Designing a minibinder against an Afipia thiol:disulfide interchange protein-like protein

The target was a thiol:disulfide interchange protein-like protein from Afipia, or possibly one domain of it.

Target sequence: MLRLGFARAAVIARGVKIGPISSIEGYGAALRTSSTISRFALVEIGADWCEFCQIITERILPNPEVAELLAQMALIRIDVTSMSESNKKLLTSLAVDGPPTVFVSDTHTGREYPKTRSVGSFDAESLITRLQHFAR

Starting binder sequence: GKSVKELIREFRRKMRKFLRKLKREAKKGNSEDAERRLRKKKVLESLFISMQKQLRKKNFDRLPEKVQNYIDHIDFIQ

All structures and binding outcomes described here were predicted by computation rather than measured.

Trial 1 put isoleucine in place of the binder's Ser50 and valine in place of Phe76. The serine had hydrogen-bonded to the backbone of target Trp49 and Glu51, while the phenylalanine lay against target Met83, Lys88, Leu91 and Asp97. The variant ranked far worse than the starting design, which remained the current lead. No reliable binding pose emerged. Isoleucine lacks a hydroxyl and valine covers less surface than an aromatic ring, so either mutation could have been responsible.

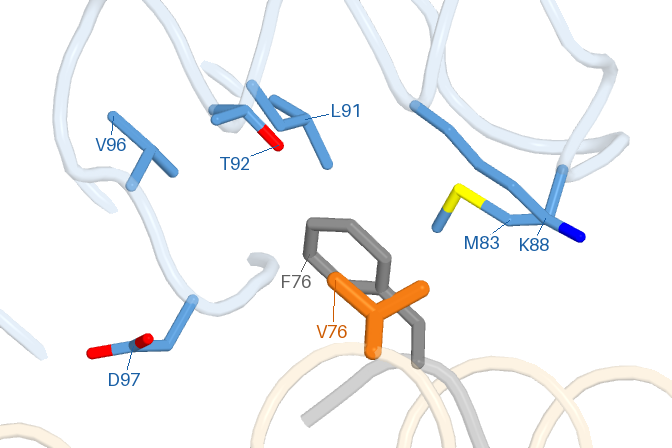
Valine in place of Phe76 near target Met83, Lys88, Leu91 and Asp97, with the old side chain gray, the new one orange and target residues blue. Only one of the repeated predictions is pictured each time, with dashes for its possible hydrogen bonds; the text counts only contacts that most of the models share.

Trial 2 placed leucine at the binder's Ser46, which had only grazed target Cys50, Pro99 and Pro100. The modelled interface deteriorated sharply, and the mutation was dropped. Leucine packed against target Phe52, Pro100 and Gly120, and binder Arg39 gained a salt bridge to target Asp97, but binder Lys42 lost contact with target Val119. A branched, nonpolar side chain may have fitted awkwardly here, despite the added packing.

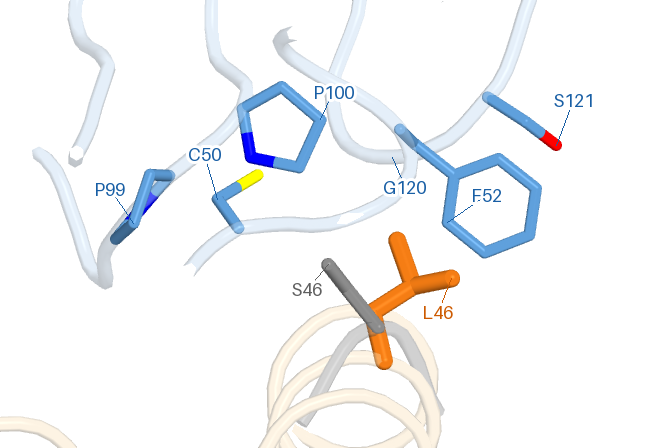
Leucine in place of Ser46, near target Phe52, Pro100 and Gly120.

In trial 3, glutamate took the place of Phe60, a binder loop residue with no steady target contact. The ranking hardly moved, and the current lead stayed. Glutamate also made no lasting contact, which probably explains why so different a side chain mattered so little.

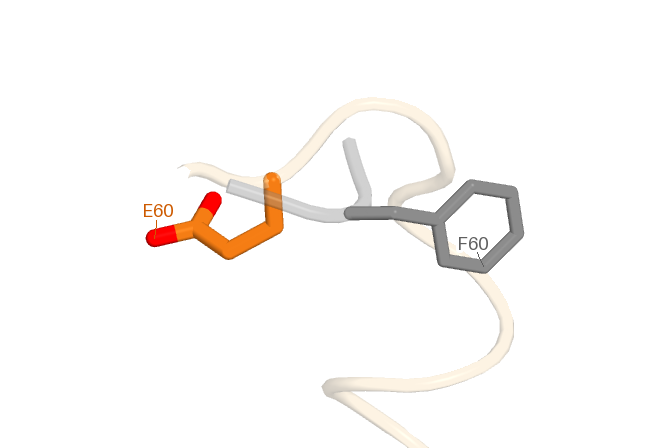
Glutamate in place of Phe60, with no target residue close enough to draw.

Trial 4 combined valine in place of Phe18, away from the interface in the binder's first helix, with glutamine in place of Ser46, the light contact on its second helix. This variant was expected to be a stronger binder and became the current lead. Glutamine packed on target Pro100 and hydrogen-bonded to the backbone of target Phe52, although binder Lys40 lost its salt bridge to target Asp97. Val18 stayed clear of the target. An amide can satisfy backbone polar groups as leucine cannot, a plausible source of the gain, but neither mutation was tested alone.

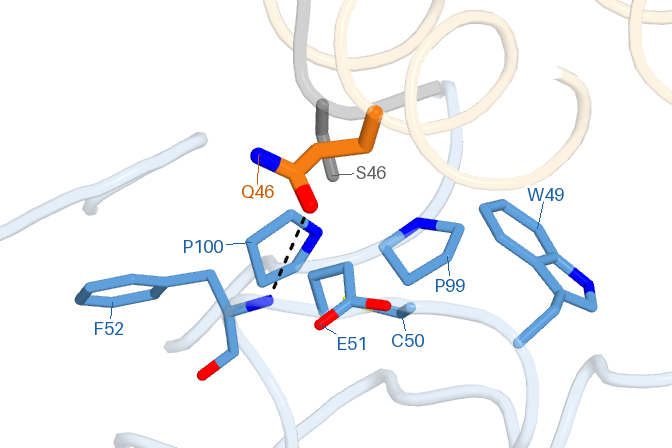
Glutamine in place of Ser46, near target Cys50, Glu51, Phe52 and Pro100.

Trial 5 introduced glutamine in place of Tyr70, which rested against target Trp49 from the binder's third helix. The modelled interface improved, and this design became the current lead. Glutamine kept the Trp49 contact. Elsewhere, binder Arg39 and Lys57 formed salt bridges with target Asp97 and Glu51 respectively, and binder Asn69 packed on target Thr81. The slimmer, more flexible side chain may have let the helices settle more favorably.

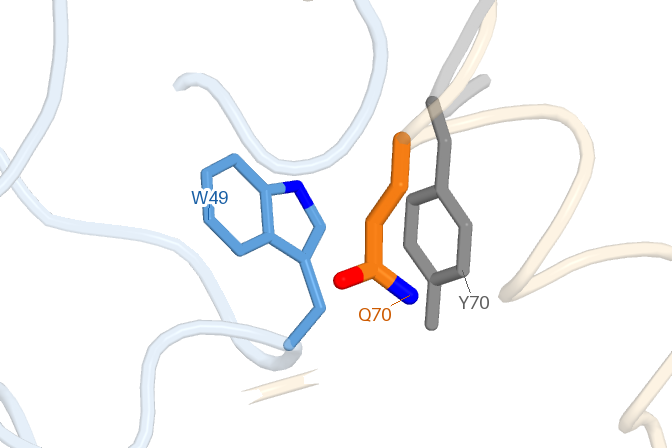
Glutamine in place of Tyr70, beside target Trp49.

Trial 6 put arginine in place of both Lys40 and Ile77 of the binder. Lys40 had packed against target Asp97, which Ile77 only brushed. The design ranked much worse and was discarded. It had no dependable pose, so new contacts could not be assigned. Positive charge might seem suited to an aspartate, but one or both bulky guanidinium groups may have crowded this loop.

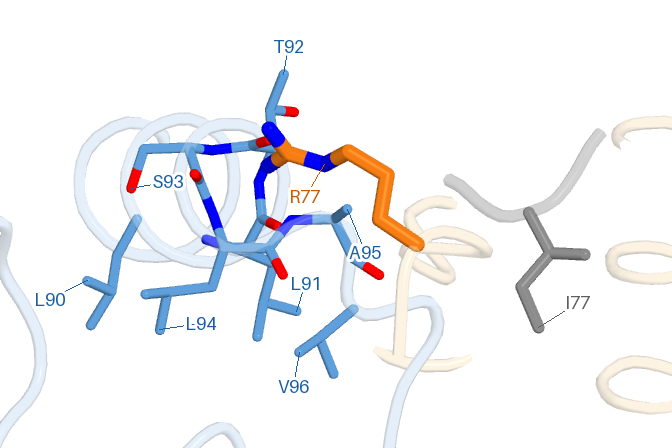
Arginine in place of Ile77, with the variant laid onto the earlier pose near target Leu91, Thr92, Ala95 and Val96.

Trial 7 tested histidine in place of the binder's Arg36, which made only marginal contact with target Asp97. The variant was expected to be a much weaker binder and was not kept. The prediction did not settle on a trustworthy pose, and so slight an original contact does not explain so large a drop.

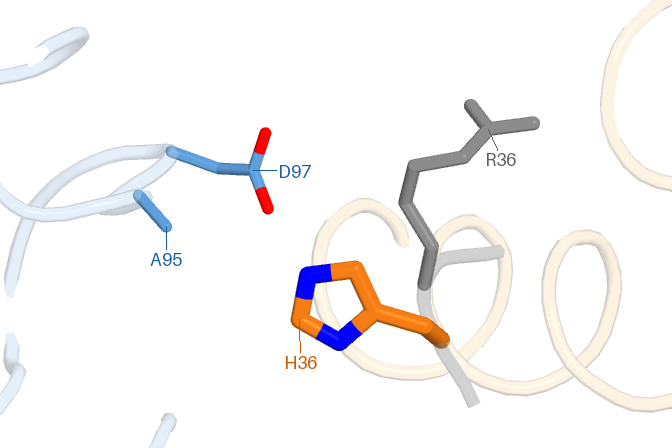
Histidine in place of Arg36, with the variant laid onto the earlier pose near target Ala95 and Asp97.

Trial 8 paired histidine in place of binder Arg12, which had no steady target contact, with glutamate in place of Arg36, on the fringe of target Asp97. The ranking fell steeply, leaving the current lead in place. Neither new residue held a target contact, the pose shifted, and binder Lys57 lost its salt bridge to target Glu51. The contacts did not reveal which mutation caused the shift.

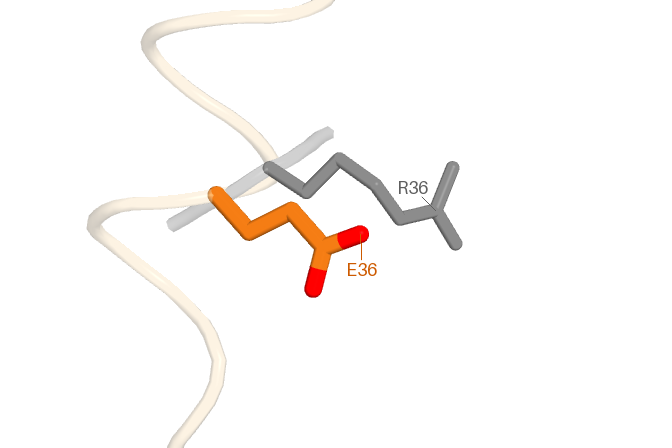
Glutamate in place of Arg36, with the old binder laid onto the new pose and no target residue close enough to draw.

In trial 9, asparagine replaced both Arg39 and His73 of the binder. Arg39 had bridged to target Asp97 and packed on Val119, close to the like charge of target Arg117. His73 had packed on target Trp49 and Met83 and hydrogen-bonded to the Asp97 backbone. The variant ranked about level with the current lead and was not adopted. Asn73 reproduced the histidine's contacts, and Asn39 kept Val119. Binder Arg36 took over the salt bridge, which perhaps offset its loss at position 39.

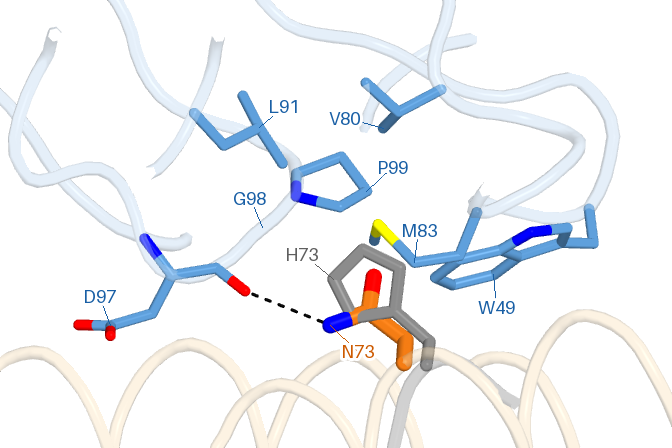
Asparagine in place of His73, near target Trp49, Met83 and Asp97.

Trial 10 put alanine in place of binder Lys53, which packed on target Glu51, and glutamine in place of binder Asn69, which packed on target Thr81 and hydrogen-bonded to its backbone. Predicted binding was essentially unchanged, so neither was kept. Both new residues still touched the same partners. The Thr81 hydrogen bond disappeared, but binder Gln54 gained one to the backbone of target Trp49, possibly in compensation.

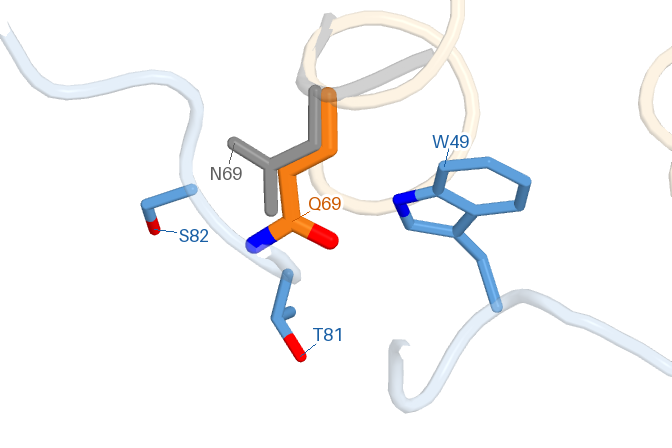
Glutamine in place of Asn69, near target Trp49, Thr81 and Ser82.

Trial 11 isolated glutamine in place of Asn69, the binder's contact with target Thr81. It ranked much the same as the current lead, which was retained. Glutamine packed on target Trp49 and Thr81, and the same exchange of hydrogen bonds occurred. Together with trial 10, this suggested that neither the Asn69 hydrogen bond nor the Lys53 charge was essential.

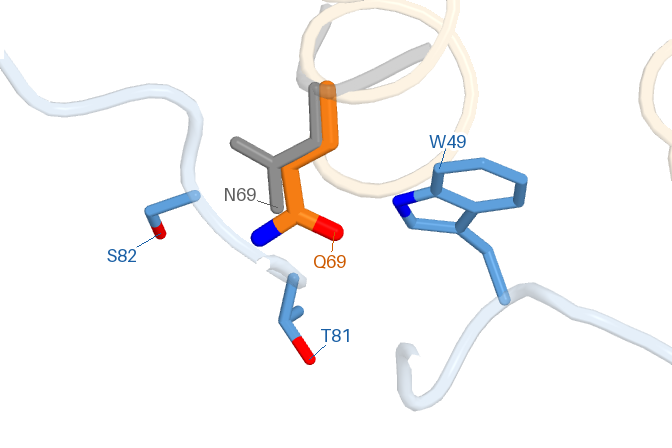
Glutamine in place of Asn69 as a single mutation, near target Trp49, Thr81 and Ser82.

Trial 12 substituted valine for both Ile8, remote from the interface, and His73, the binder residue touching target Trp49, Met83 and Asp97. The modelled interface neither improved nor deteriorated, and the pair was set aside. Val73 kept the packing on Trp49 and Met83 without a hydrogen bond. Binder Ser50 lost its hydrogen bond to Trp49, and the Asp97 salt bridge passed from binder Arg39 to Arg36. The retained packing may have been enough.

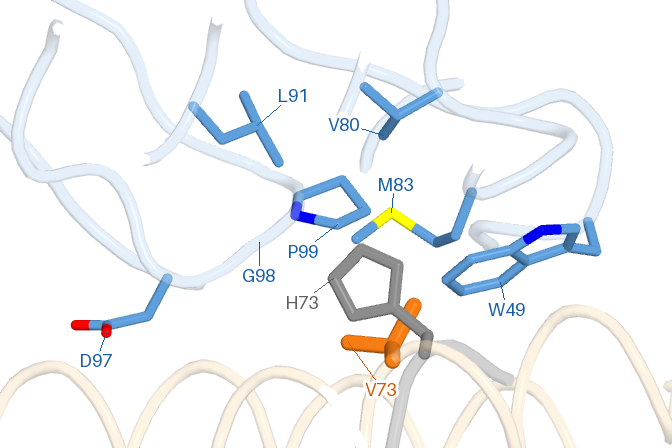
Valine in place of His73, near target Trp49, Met83 and Asp97.

Trial 13 put valine in place of the binder's Ile49, a second-helix residue without steady target contact. The ranking held, as did the current lead. Valine likewise stayed off the target. Binder Arg39 lost its salt bridge to target Asp97, another sign that this pairing was dispensable.

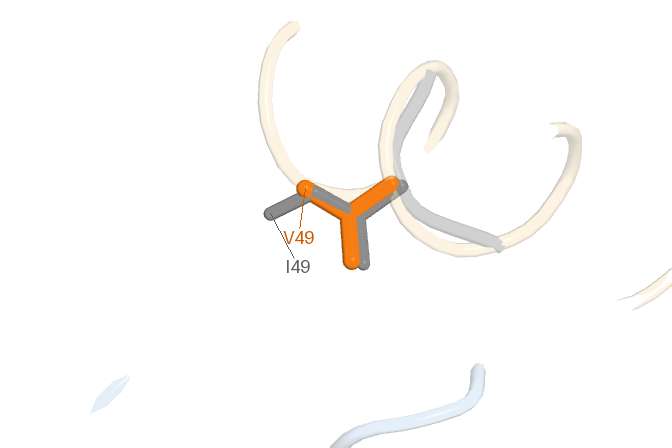
Valine in place of Ile49, with no target residue close enough to draw.

Trial 14 combined glutamate in place of binder Arg36, at the edge of target Asp97, with valine in place of binder His73, against target Trp49, Met83 and Asp97. The variant was expected to bind about as well as the current lead and was not carried forward. Glu36 still grazed Asp97, and Val73 kept its nonpolar contacts. Binder Ser50 lost its hold on Trp49, while binder Gln54 and Lys66 gained contacts there. Glutamate at position 36 was thus tolerated in this setting, so charge reversal alone was an inadequate explanation for trial 8.

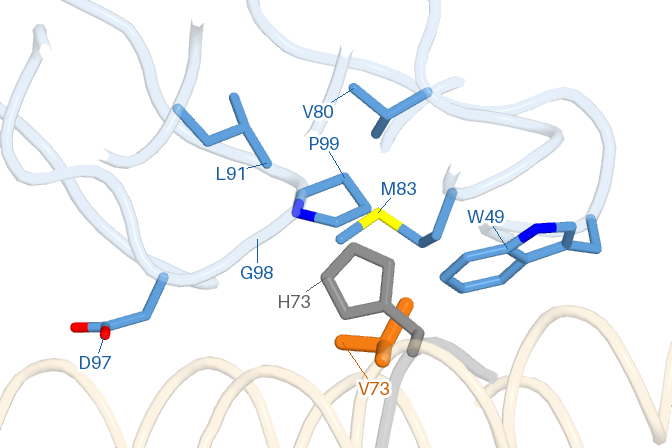
Valine in place of His73, from the variant also carrying Glu36, near target Trp49, Met83 and Asp97.

Trial 15 tested valine alone in place of binder His73, with its ring packing and its hydrogen bond to the target Asp97 backbone. The ranking showed no real change, and histidine stayed. Valine again packed on target Trp49 and Met83. Binder Arg39 lost its salt bridge, while binder Asp72 and Ile77 gained packing on Met83 and Asp97 respectively. Position 73 apparently needed neither a ring nor a hydrogen bond.

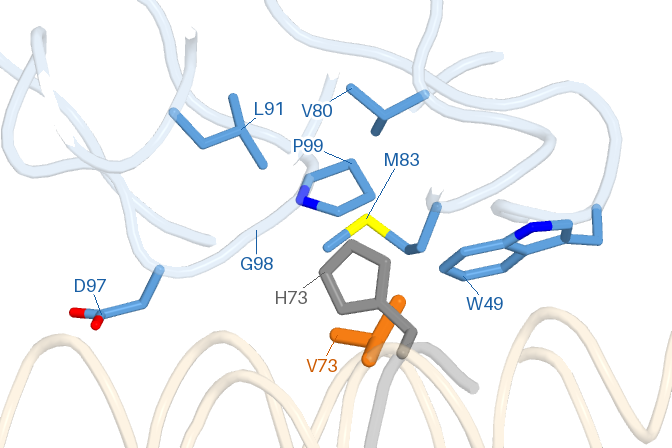
Valine in place of His73 as a single mutation, near target Trp49, Met83 and Asp97.

In trial 16, arginine replaced Lys5, which sat in the binder's first helix without steady target contact. Predicted binding stayed level, and the mutation was not kept. Arginine preserved the charge and also remained away from the target, so it probably had little to alter.

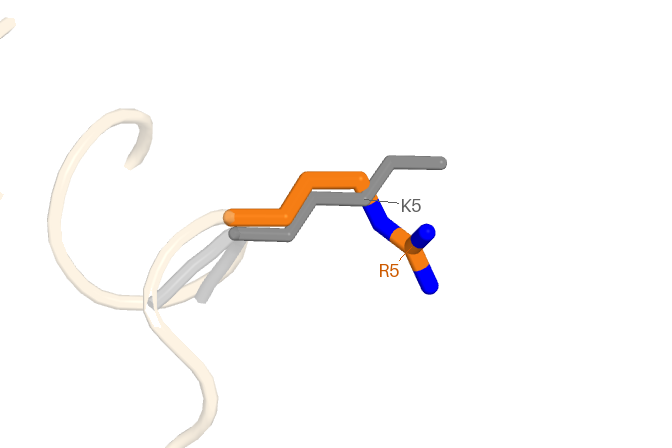
Arginine in place of Lys5, with no target residue close enough to draw.

Trial 17 put lysine in place of the binder's Arg56, a second-helix residue with no lasting target contact. It ranked alongside the current lead without displacing it. Lysine found no target partner either, consistent with a neutral exchange of positive charges.

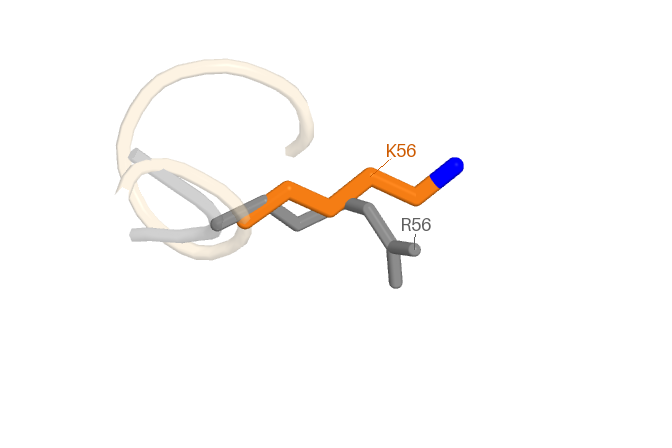
Lysine in place of Arg56, with no target residue close enough to draw.

The best design overall came from trial 5 and carried valine in place of Phe18, glutamine in place of Ser46 and glutamine in place of Tyr70. It ranked better than the starting design, and its interface was predicted with confidence.

Final binder sequence: GKSVKELIREFRRKMRKVLRKLKREAKKGNSEDAERRLRKKKVLEQLFISMQKQLRKKNFDRLPEKVQNQIDHIDFIQ

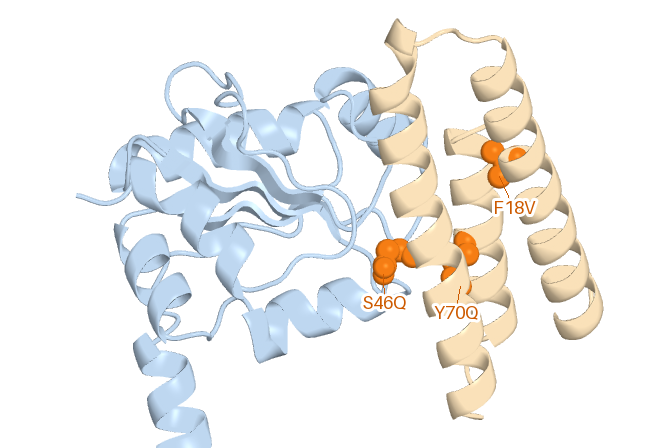
The whole final complex, with the target pale blue, the binder pale orange and side chains that differ from the start shown as orange spheres.

For this target, the predictions favored an interface built from the binder's second and third helices. Binder Leu47, Ser50, Gln70 and His73 surrounded target Trp49, while Arg39, Lys40, Lys42 and Val43 covered the target loops bearing Asp97 and Val119. At binder position 46, near target Phe52 and Pro100, the preferred design had polar glutamine, though it arrived together with Val18. At position 70, glutamine was favored over tyrosine. Position 73 accepted histidine, asparagine or valine, each packing on target Trp49 and Met83, and position 69 accepted either amide. Positive side chains near target Asp97 and Glu51 supplied salt bridges, although the bridge from binder Arg39 was expendable.

The predictions also favored keeping a hydrogen-bonding serine at binder position 50 and an aromatic ring at 76, against target Met83 and Leu91, although these were only ever replaced together. They argued against leucine at 46, histidine at 36, arginine at both 40 and 77, and histidine at 12 combined with glutamate at 36. Single mutations away from the interface offered no predicted gain.